The target is a KTSC domain-containing protein from unclassified Betaproteobacteria.

Target sequence (residues named without a prefix): MERKRVNSSKLRSVGYDEKTRTLEIEMSNGQVFQYSGVYPEVYRRFMAAPNPTTFFDDKIADEYAAKRV

Starting antibody Fv (H: for heavy, L: for light, each chain numbered sequentially): VH: QVQLVESGGGVVRPGRSLRLSCAASGFTVSEVGMNWVRQAPGKGLEWVAYISFFGDPIYYRDSVKGRFTISRDDSKNTLYLQMNSLRTEDTAVYYCARTQRLTTRGGTSRTRIGVWGLGTTVTVSS VL: DIVMTQSPLSLSVTPGEPASISCRSSQSLLNINDNIKLDWYLQKPGHSPQLLIYLASNRVSGVPDRFSGSGSGTEYTLKISRVEAEDVGVYYCMQSLQYPLTFGQGTKLEIK

Folding the sequences together gives this model.
């Protein structure tokens, strides 16, 4: 999945597959996680957020089922 | 200041409906996850329903699925619980509760259920 | 469903003495991000629940340091090093690893 860099000390890059509604996040430590069931509007808000770390912590981390890639 | 105030409780007969409201102030309901939790007289806490910040996903405990509907009206900053086909075992104090951003000792932030309303009492009896 | 079992269900403590409350889960509460999805609440008489400890061991701001949480896997403990009168109420553990969210039965703490 293609990912875009984000301005964050904790998150390195973020990708999204609209067909599968899968959000993919590369952490600064190199770990990669996929989050299931993420609507396109949530992804758009994430990429527009002034603080990607805060958005991830508040809206993603505990909201969606995650798996390690 | 963050505040949650429930209303709409009352005494009703089995099979009837009630709608509970949870008026929020000091935050926007569409920015946090919201829960209903109930407590029967003299009993422990029982989670009822959840609605995410986005409005989906929504989850229910099995015993209320198909009878209760959680929803919110973002223009009124209010969470709702529509309770249909009420049963005597639904008798409880109903709390609304929101998630709260909290930082761990390791510096990570996570959202936990941390702010509770005052509760509203629902009594279902003949 | 994840079953949460608390013990004891009732506890009577002399002021100044320690108290310990156990919570056992029917499965591990560790999520994929290495967070333990276990929180502790206190419900004082006549009041709404309040969060004390989150993610097993983190105190909410303003909670006295005499409260501590610990545990891993399926076994968790809330300790109060010196019980004070304002600590009376019912303590609940809750898991948030999966829906439905589930609470323990509660432990009523009283002062002798």
């Amino acid at each position: 999945m293609e990912r875009k860099r984000v301005n964050s000390s904790k998150l390195r890059s973020v990708g999204y597959d609209e067909k599968t509604r899968t959000l993919e996040i590369e952490m600064s430590n190199g770990q990669v996680f996929q989050y299931s069931g993420v609507y396109p509007e949530v992804y758009r808000r994430f990429m527009a957020a002034p603080n990607p770390t805060t958005f991830f912590d508040d809206k993603i981390a505990d909201e969606y089922a995650a798996k390690r890639v | 200041q963050v505040q949650l105030v429930e209303s709409g409780g009352g005494v009703v007969r089995p099979g009837r409906s009630l709608r509970l409201s949870c008026a929020a102030s000091g935050f926007t309901v569409s920015e946090v996850g919201m829960n209903w939790v109930r407590q029967a007289p003299g009993k422990g806490l029982e989670w009822v329903a959840y609605i995410s910040f986005f409005g989906d996903p929504i989850y229910y405990r099995d015993s209320v699925k198909g009878r209760f509907t959680i929803s919110r009206d973002d223009s009124k900053n209010t969470l709702y619980l529509q309770m249909n086909s009420l049963r005597t075992e639904d008798t409880a104090v109903y709390y609304c509760a929101r998630t709260q951003r909290l930082t761990t000792r390791g510096g990570t932030s996570r959202t936990r259920i941390g702010v509770w309303g005052l509760g509203t009492t629902v009594t279902v009896s003949s | 469903d994840i079953v949460m079992t608390q013990s004891p269900l009732s506890l009577s403590v002399t002021p100044g003495e320690p108290a310990s409350i156990s919570c056992r889960s029917s499965q591990s509460l560790l999520n994929i991000n290495d967070n333990i999805k276990l929180d502790w609440y206190l419900q004082k008489p006549g009041h709404s629940p309040q969060l004390l400890i989150y993610l097993a061991s983190n105190r909410v701001s303003g909670v006295p340091d005499r409260f501590s949480g610990s545990g891993s896997g399926t076994e968790y403990t809330l300790k109060i090093s010196r019980v004070e009168a304002e600590d009376v109420g019912v303590y609940y553990c809750m898991q948030s690893l999966q829906y439905p969210l589930t609470f323990g039965q509660g432990t009523k703490l009283e002062i002798k």

All structures and outcomes here come from computation, and none has been measured in the lab.

## Design 1: H:R110A

H:R110A is predicted to diminish binding. In the starting design, this CDR-H3 arginine forms a salt bridge with target D57, which alanine has neither the charge nor the reach to make. The variant cannot be placed on the target with confidence, so it is unclear whether the missing bridge is the cause. The starting sequence remains the working design.

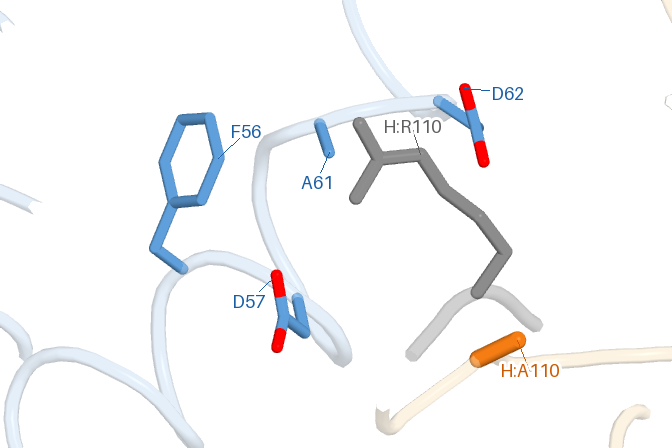
H:R110A near target F56, D57, A61 and D62, with the old side chain in gray, the new one in orange and target residues in blue. Throughout, dashed lines are the polar contacts of just the one model drawn; the discussion ignores those that don't recur across predictions.

## Design 2: H:Y50R

With H:Y50R, the ranking hardly moves. The CDR-H2 tyrosine lies against target E63 and hydrogen bonds to it. Arginine forms a salt bridge with the same glutamate, while L:N33 picks up a hydrogen bond to target Y35. Exchanging one way of holding a carboxylate for another appears to be an even trade, and the tyrosine stays.

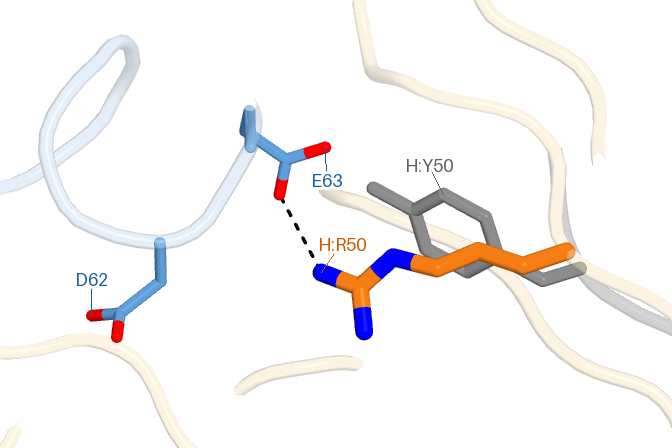
H:Y50R beside target D62 and E63.

## Design 3: H:S109Q

H:S109Q comes out behind in the prediction and is dropped. The serine, in CDR-H3, only grazes target D57, and the glutamine variant yields no reliable bound arrangement. A longer side chain may be awkward at this point in the loop, but the contacts do not explain the loss.

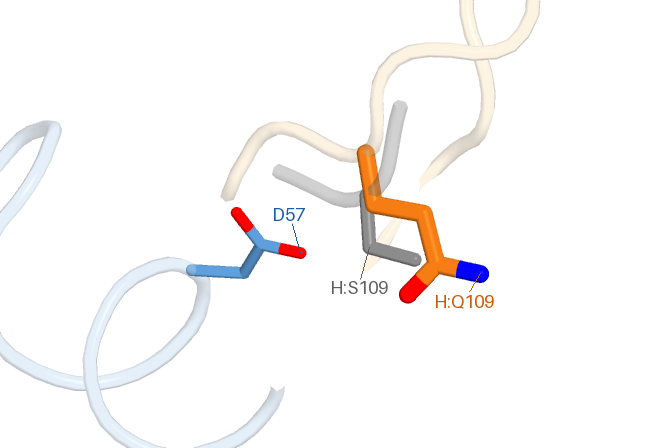
H:S109Q next to target D57.

## Design 4: H:F53Q

The H:F53Q design is predicted to bind worse. This CDR-H2 phenylalanine rests against target V42 and K59, both of which can offer nonpolar surface, since lysine has a long hydrocarbon stem beneath its charge. The glutamine's contacts are uncertain, but a flexible, polar amide is plausibly a poor replacement for a ring here.

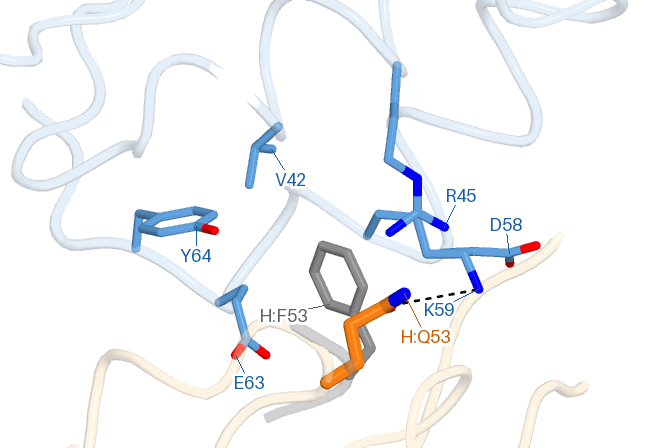
H:F53Q among target V42, R45, K59 and E63.

## Design 5: H:F54K

H:F54K gives a predicted loss. The neighboring CDR-H2 phenylalanine covers target Y39, E41, V42 and R45. Lysine could in principle pair with E41, but it gives up the flat aromatic face and may bring a positive charge near R45. That reading is an inference, because the variant has no dependable modelled position.

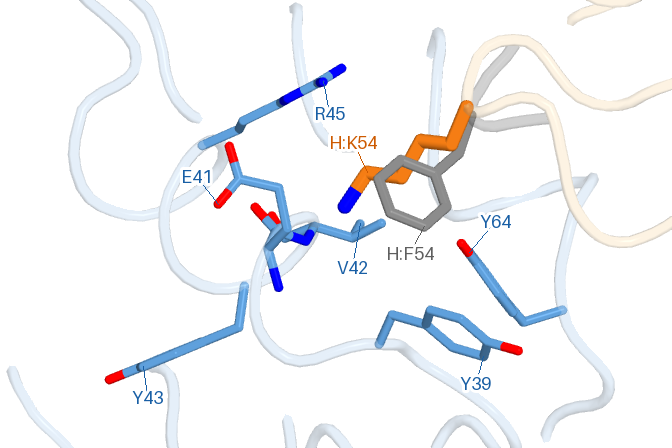
H:F54K laid onto the earlier design's pose, with target Y39, E41, V42 and R45.

## Design 6: H:R112H

H:R112H ranks lower than the working design. The CDR-H3 arginine makes a salt bridge with target D62, and histidine, being shorter and mostly uncharged at neutral pH, is unlikely to reproduce it. The prediction does not settle how this variant sits on the target. Arginine is retained.

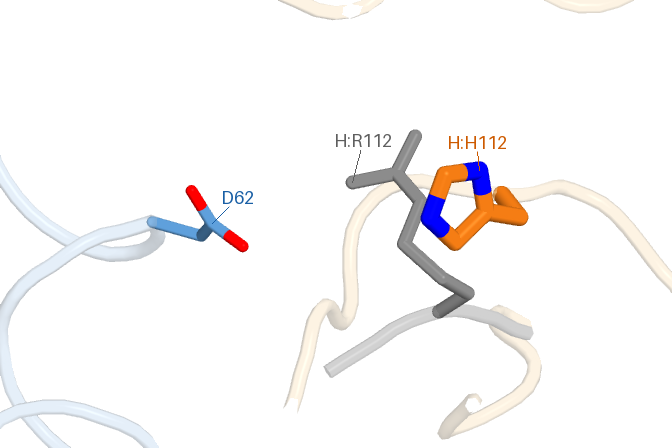
H:R112H alongside target D62.

## Design 7: H:R110F

H:R110F leaves predicted binding about where it was and is not adopted. The salt bridge to target D57 disappears, the ring finds no lasting contact, and H:S52 loses its hydrogen bond to target E63. The bridge therefore looks dispensable, which suggests that the alanine result involves something besides charge, perhaps the way a larger residue shapes the loop.

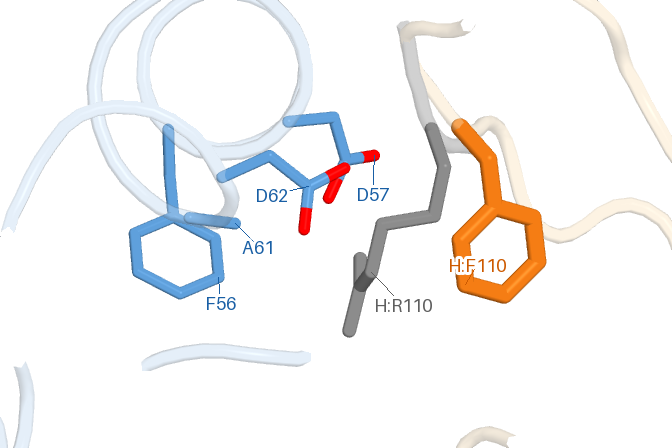
H:R110F with target F56, D57, A61 and D62.

## Design 8: H:R110Y

H:R110Y also ranks level with the working design. Tyrosine gives up the bridge to target D57 without gaining a consistent partner, even with its hydroxyl, while H:F53 adds packing against target E63. Both aromatics are thus tolerated without holding the target themselves. The working design is still the starting sequence.

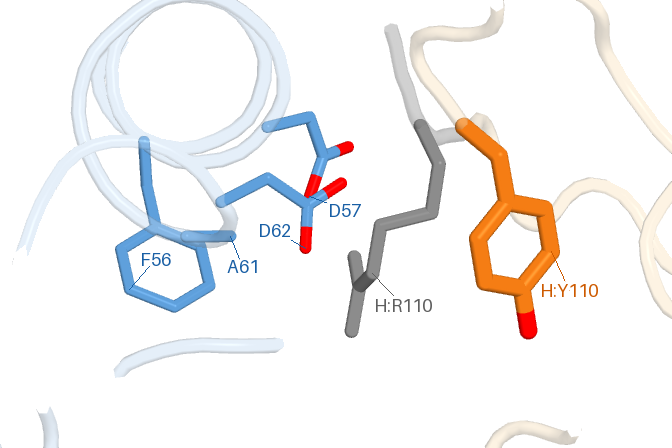
H:R110Y with target F56, D57, A61 and D62.

## Design 9: H:F53W

H:F53W is predicted to boost binding by a large margin. Tryptophan keeps the packing against target V42 and K59, extends it to F55 and E63, and hydrogen bonds to the K59 backbone. The indole offers a broader face than phenylalanine along with an NH donor. Glutamine can also donate a hydrogen bond but ranks lower, so the large ring is probably central to the gain.

The surrounding contacts shift too. H:E31 gains a salt bridge with target K59, H:T108 hydrogen bonds to D57, and H:R110 leaves its D57 bridge and lies against D58. H:F54 loses contact with R45, and H:R112 loses its salt bridge with D62. This variant becomes the working design.

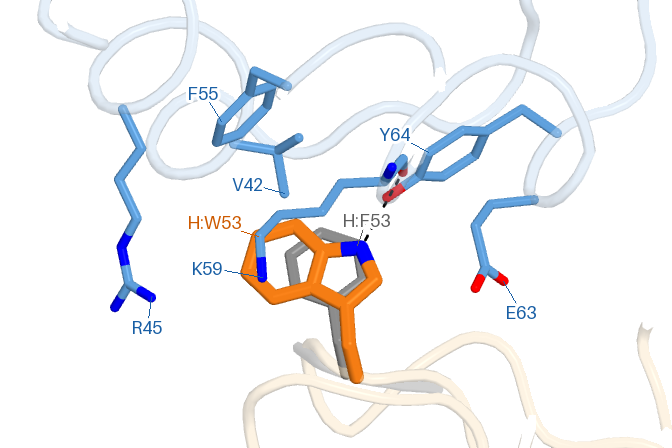
H:F53W among target V42, F55, K59 and E63.

## Design 10: H:T111L

Adding H:T111L brings a predicted loss. In the working design, this CDR-H3 threonine has no persistent target contact, whereas leucine touches target D58 and makes a backbone hydrogen bond to D62. The cost seems to fall on its neighbors. Although H:S109 now rests against D57, H:T108 loses its hydrogen bond there. H:R110 loses its D58 packing and the salt bridge it now makes with E63, and ends up near the like charge of target K10. Threonine stays.

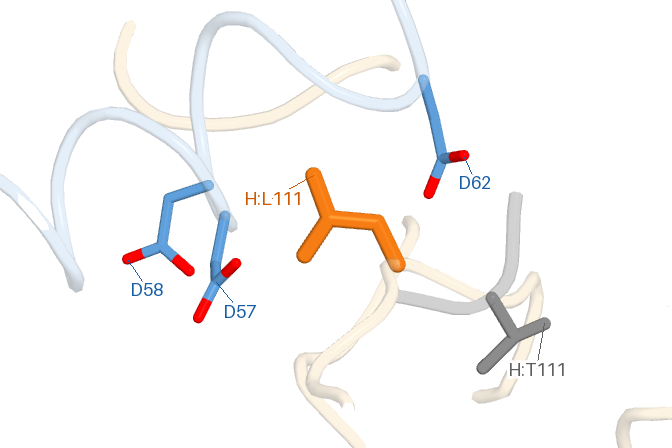
H:T111L near target D57, D58 and D62.

## Design 11: H:R110S

H:R110S makes no appreciable difference to the ranking. The arginine lies against target D58 and E63, hydrogen bonds to the D58 backbone and pairs with the charge of E63. Serine only brushes D57, D58 and D62, and H:R112 loses a hydrogen bond to the D62 backbone. The arginine's contacts apparently add little net benefit, but with no gain from serine the working design is unchanged.

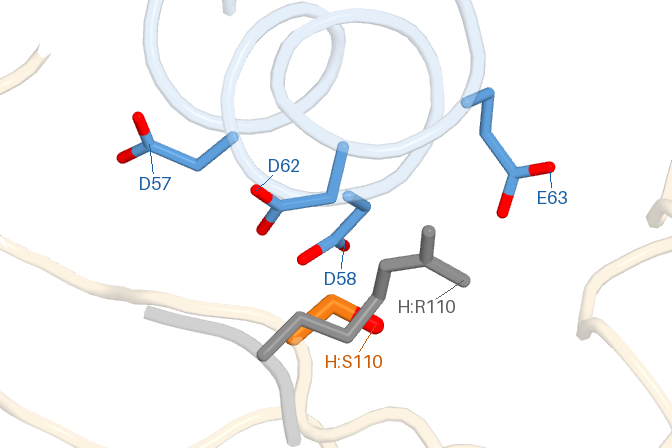
H:R110S with target D57, D58, D62 and E63.

## Design 12: L:N33Y

L:N33Y comes out ahead in the prediction. The CDR-L1 asparagine scarcely reaches target F33, Y35 and A61. Tyrosine packs against all of these as well as F56, and hydrogen bonds to Y35 and the A61 backbone. A ring with a polar tip seems well matched to this aromatic patch, filling space that asparagine leaves open. The working design now carries H:F53W + L:N33Y.

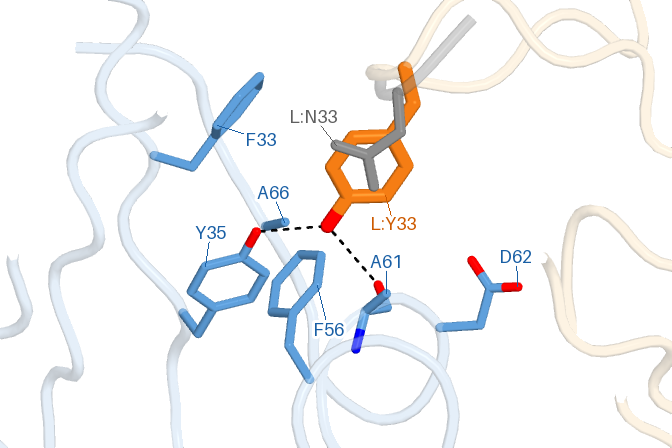
L:N33Y among target F33, Y35, F56 and A61.

## Design 13: H:R110S with L:Y33 present

On the updated working design, H:R110S is again neutral in the prediction and is left out. Packing against target D58 and the salt bridge to E63 give way to glancing contacts. Meanwhile H:R112 trades its hydrogen bond to the D62 backbone for a salt bridge with E63, so one arginine may be covering for the other.

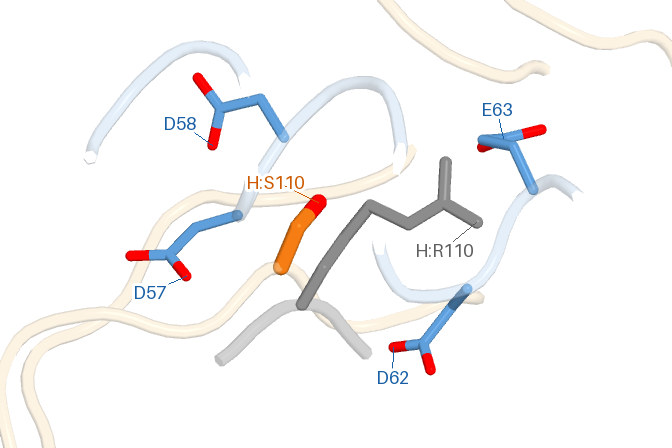
H:R110S beside target D57, D58, D62 and E63.

## Design 14: H:R110N

H:R110N is predicted to bind about as well as the working design. In place of the arginine's D58 packing and E63 bridge, asparagine hydrogen bonds to target D58 and the D57 backbone. H:R112 again switches from the D62 backbone to E63, and L:Y33 loses its packing against target Y35. The changes seem to balance, and arginine is kept.

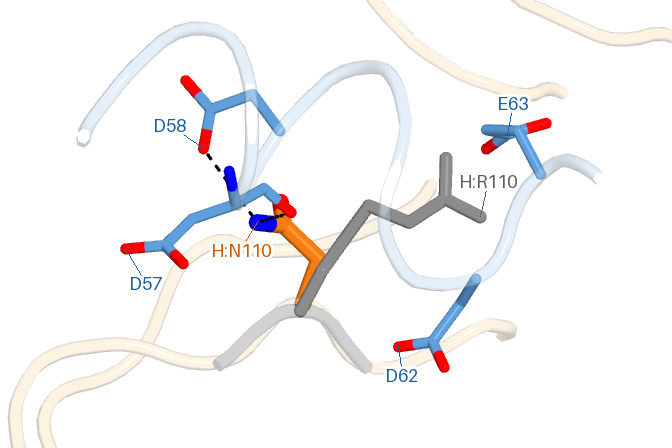
H:R110N beside target D57, D58, D62 and E63.

## Design 15: L:Y33I

The L:Y33I substitution ranks lower. Isoleucine still meets target F33 and Y35 and adds A66, but it loses F56 and A61, and its side chain cannot hydrogen bond. Nonpolar bulk alone appears insufficient here, although this comparison cannot separate the value of the ring from that of the hydroxyl.

The heavy chain also adjusts. H:R110 leaves target D58 and E63 for a salt bridge with D57, H:S109 settles against D57, H:T108 loses its hydrogen bond, and H:E31 gains a backbone hydrogen bond to K59. Tyrosine is retained.

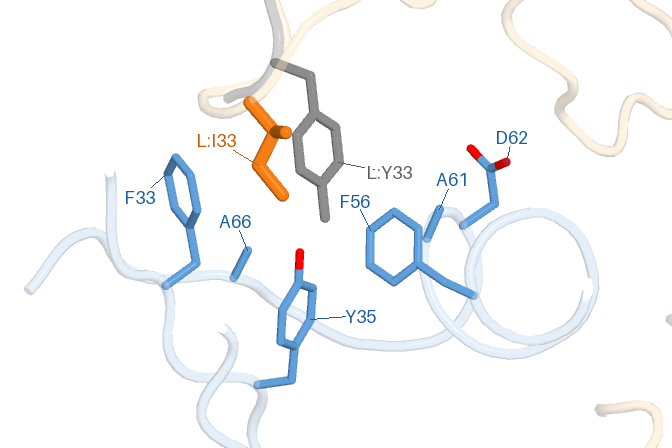
L:Y33I among target F33, Y35, F56, A61 and A66.

## Design 16: L:I32L

L:I32L ends in a near tie with the working design. Either isomer at this CDR-L1 position contacts target F33 and K67 and keeps a backbone hydrogen bond to R68. Leucine shifts some packing from R68 to A66, and L:Y33 no longer lies against target Y35. The site seems to accept both shapes, and isoleucine stays.

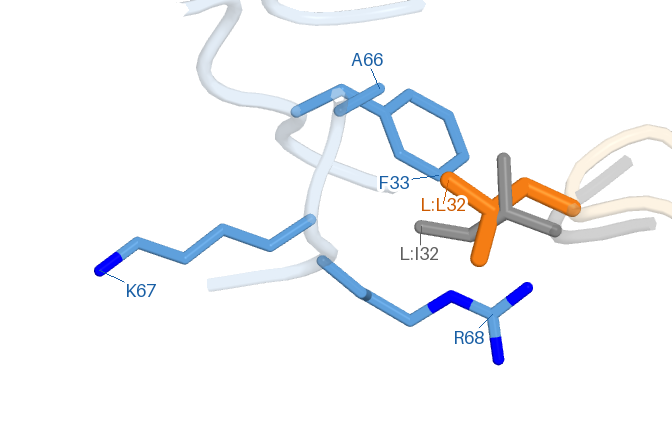
L:I32L against target F33, A66, K67 and R68.

## Design 17: H:P57K

H:P57K gives a predicted gain. The CDR-H2 proline makes only marginal contact with target E63, while lysine lies against Y64. Next door, H:D56 moves its hydrogen bond from target Y39 to Y64 and packs there too. No salt bridge to the lysine appears, so the benefit probably comes from engaging Y64, perhaps helped by freeing the backbone from the proline ring. The substitution joins the working design.

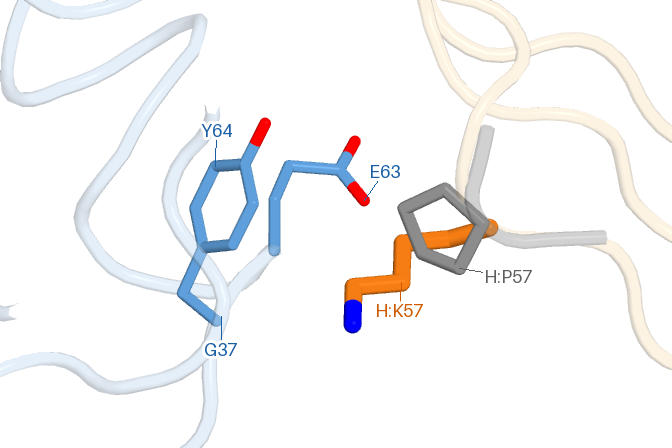
H:P57K near target G37, E63 and Y64.

## Design 18: H:R110S with H:K57 present

H:R110S once more leaves the ranking essentially unchanged. The arginine's contacts with target D58 and E63 are replaced by light touches on D57, D58 and D62, and H:R112 loses both its packing and its backbone hydrogen bond at D62. No replacement bridge appears this time, so compensation by H:R112 cannot be the whole reason serine is tolerated. The substitution is not carried forward.

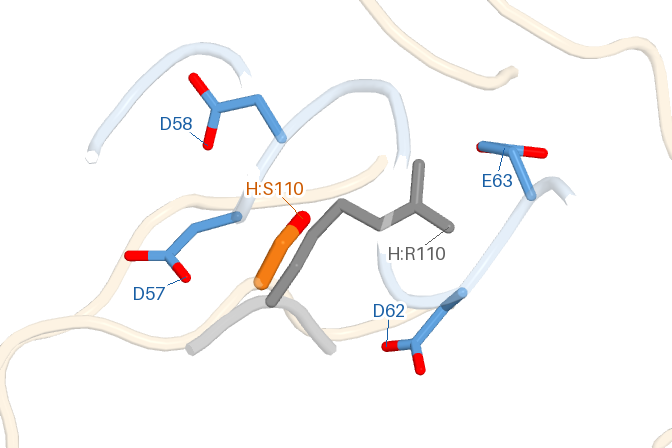
H:R110S near target D57, D58, D62 and E63.

## What the predictions favor

The best design overall is H:F53W + H:P57K + L:N33Y. It ranks far higher than the start, and its interface is modelled with confidence.

Its sequence: VH: QVQLVESGGGVVRPGRSLRLSCAASGFTVSEVGMNWVRQAPGKGLEWVAYISWFGDKIYYRDSVKGRFTISRDDSKNTLYLQMNSLRTEDTAVYYCARTQRLTTRGGTSRTRIGVWGLGTTVTVSS VL: DIVMTQSPLSLSVTPGEPASISCRSSQSLLNIYDNIKLDWYLQKPGHSPQLLIYLASNRVSGVPDRFSGSGSGTEYTLKISRVEAEDVGVYYCMQSLQYPLTFGQGTKLEIK

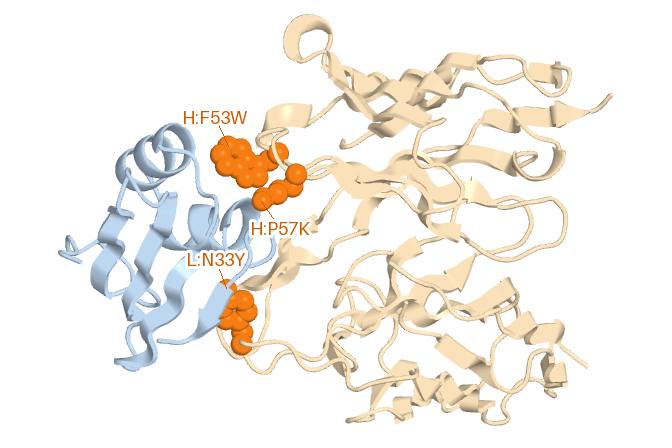
The whole final complex, with the target in pale blue, the binder in pale orange and the side chains of H:W53, H:K57 and L:Y33 as orange spheres.

The predictions chiefly favor aromatic side chains that can also hydrogen bond. Tryptophan at H:53 covers target V42, F55, K59 and E63 and bonds to the K59 backbone. Tyrosine at L:33 fits the patch formed by target F33, Y35, F56 and A61. Around these, the favored residues are phenylalanine at H:54 against target Y39, E41 and V42, lysine at H:57 beside Y64, and either isoleucine or leucine at L:32.

The target's acidic stretch from D57 to E63 is met by basic and polar side chains. Arginine is preferred to histidine at H:112, and tyrosine or arginine serves at H:50, both as compared in the starting design. The modelled salt bridges from H:R101 to D58, L:K37 to D62 and H:E31 to K59 are not tested by substitution. H:110 looks well connected but accepts several quite different residues, so its charge seems optional.

The predictions argue against replacing the interface rings with glutamine at H:53, lysine at H:54 or isoleucine at L:33. They also disfavor H:S109Q, H:R110A and H:T111L in CDR-H3, where a substitution is best judged by its effect on the whole loop as well as by its own contacts.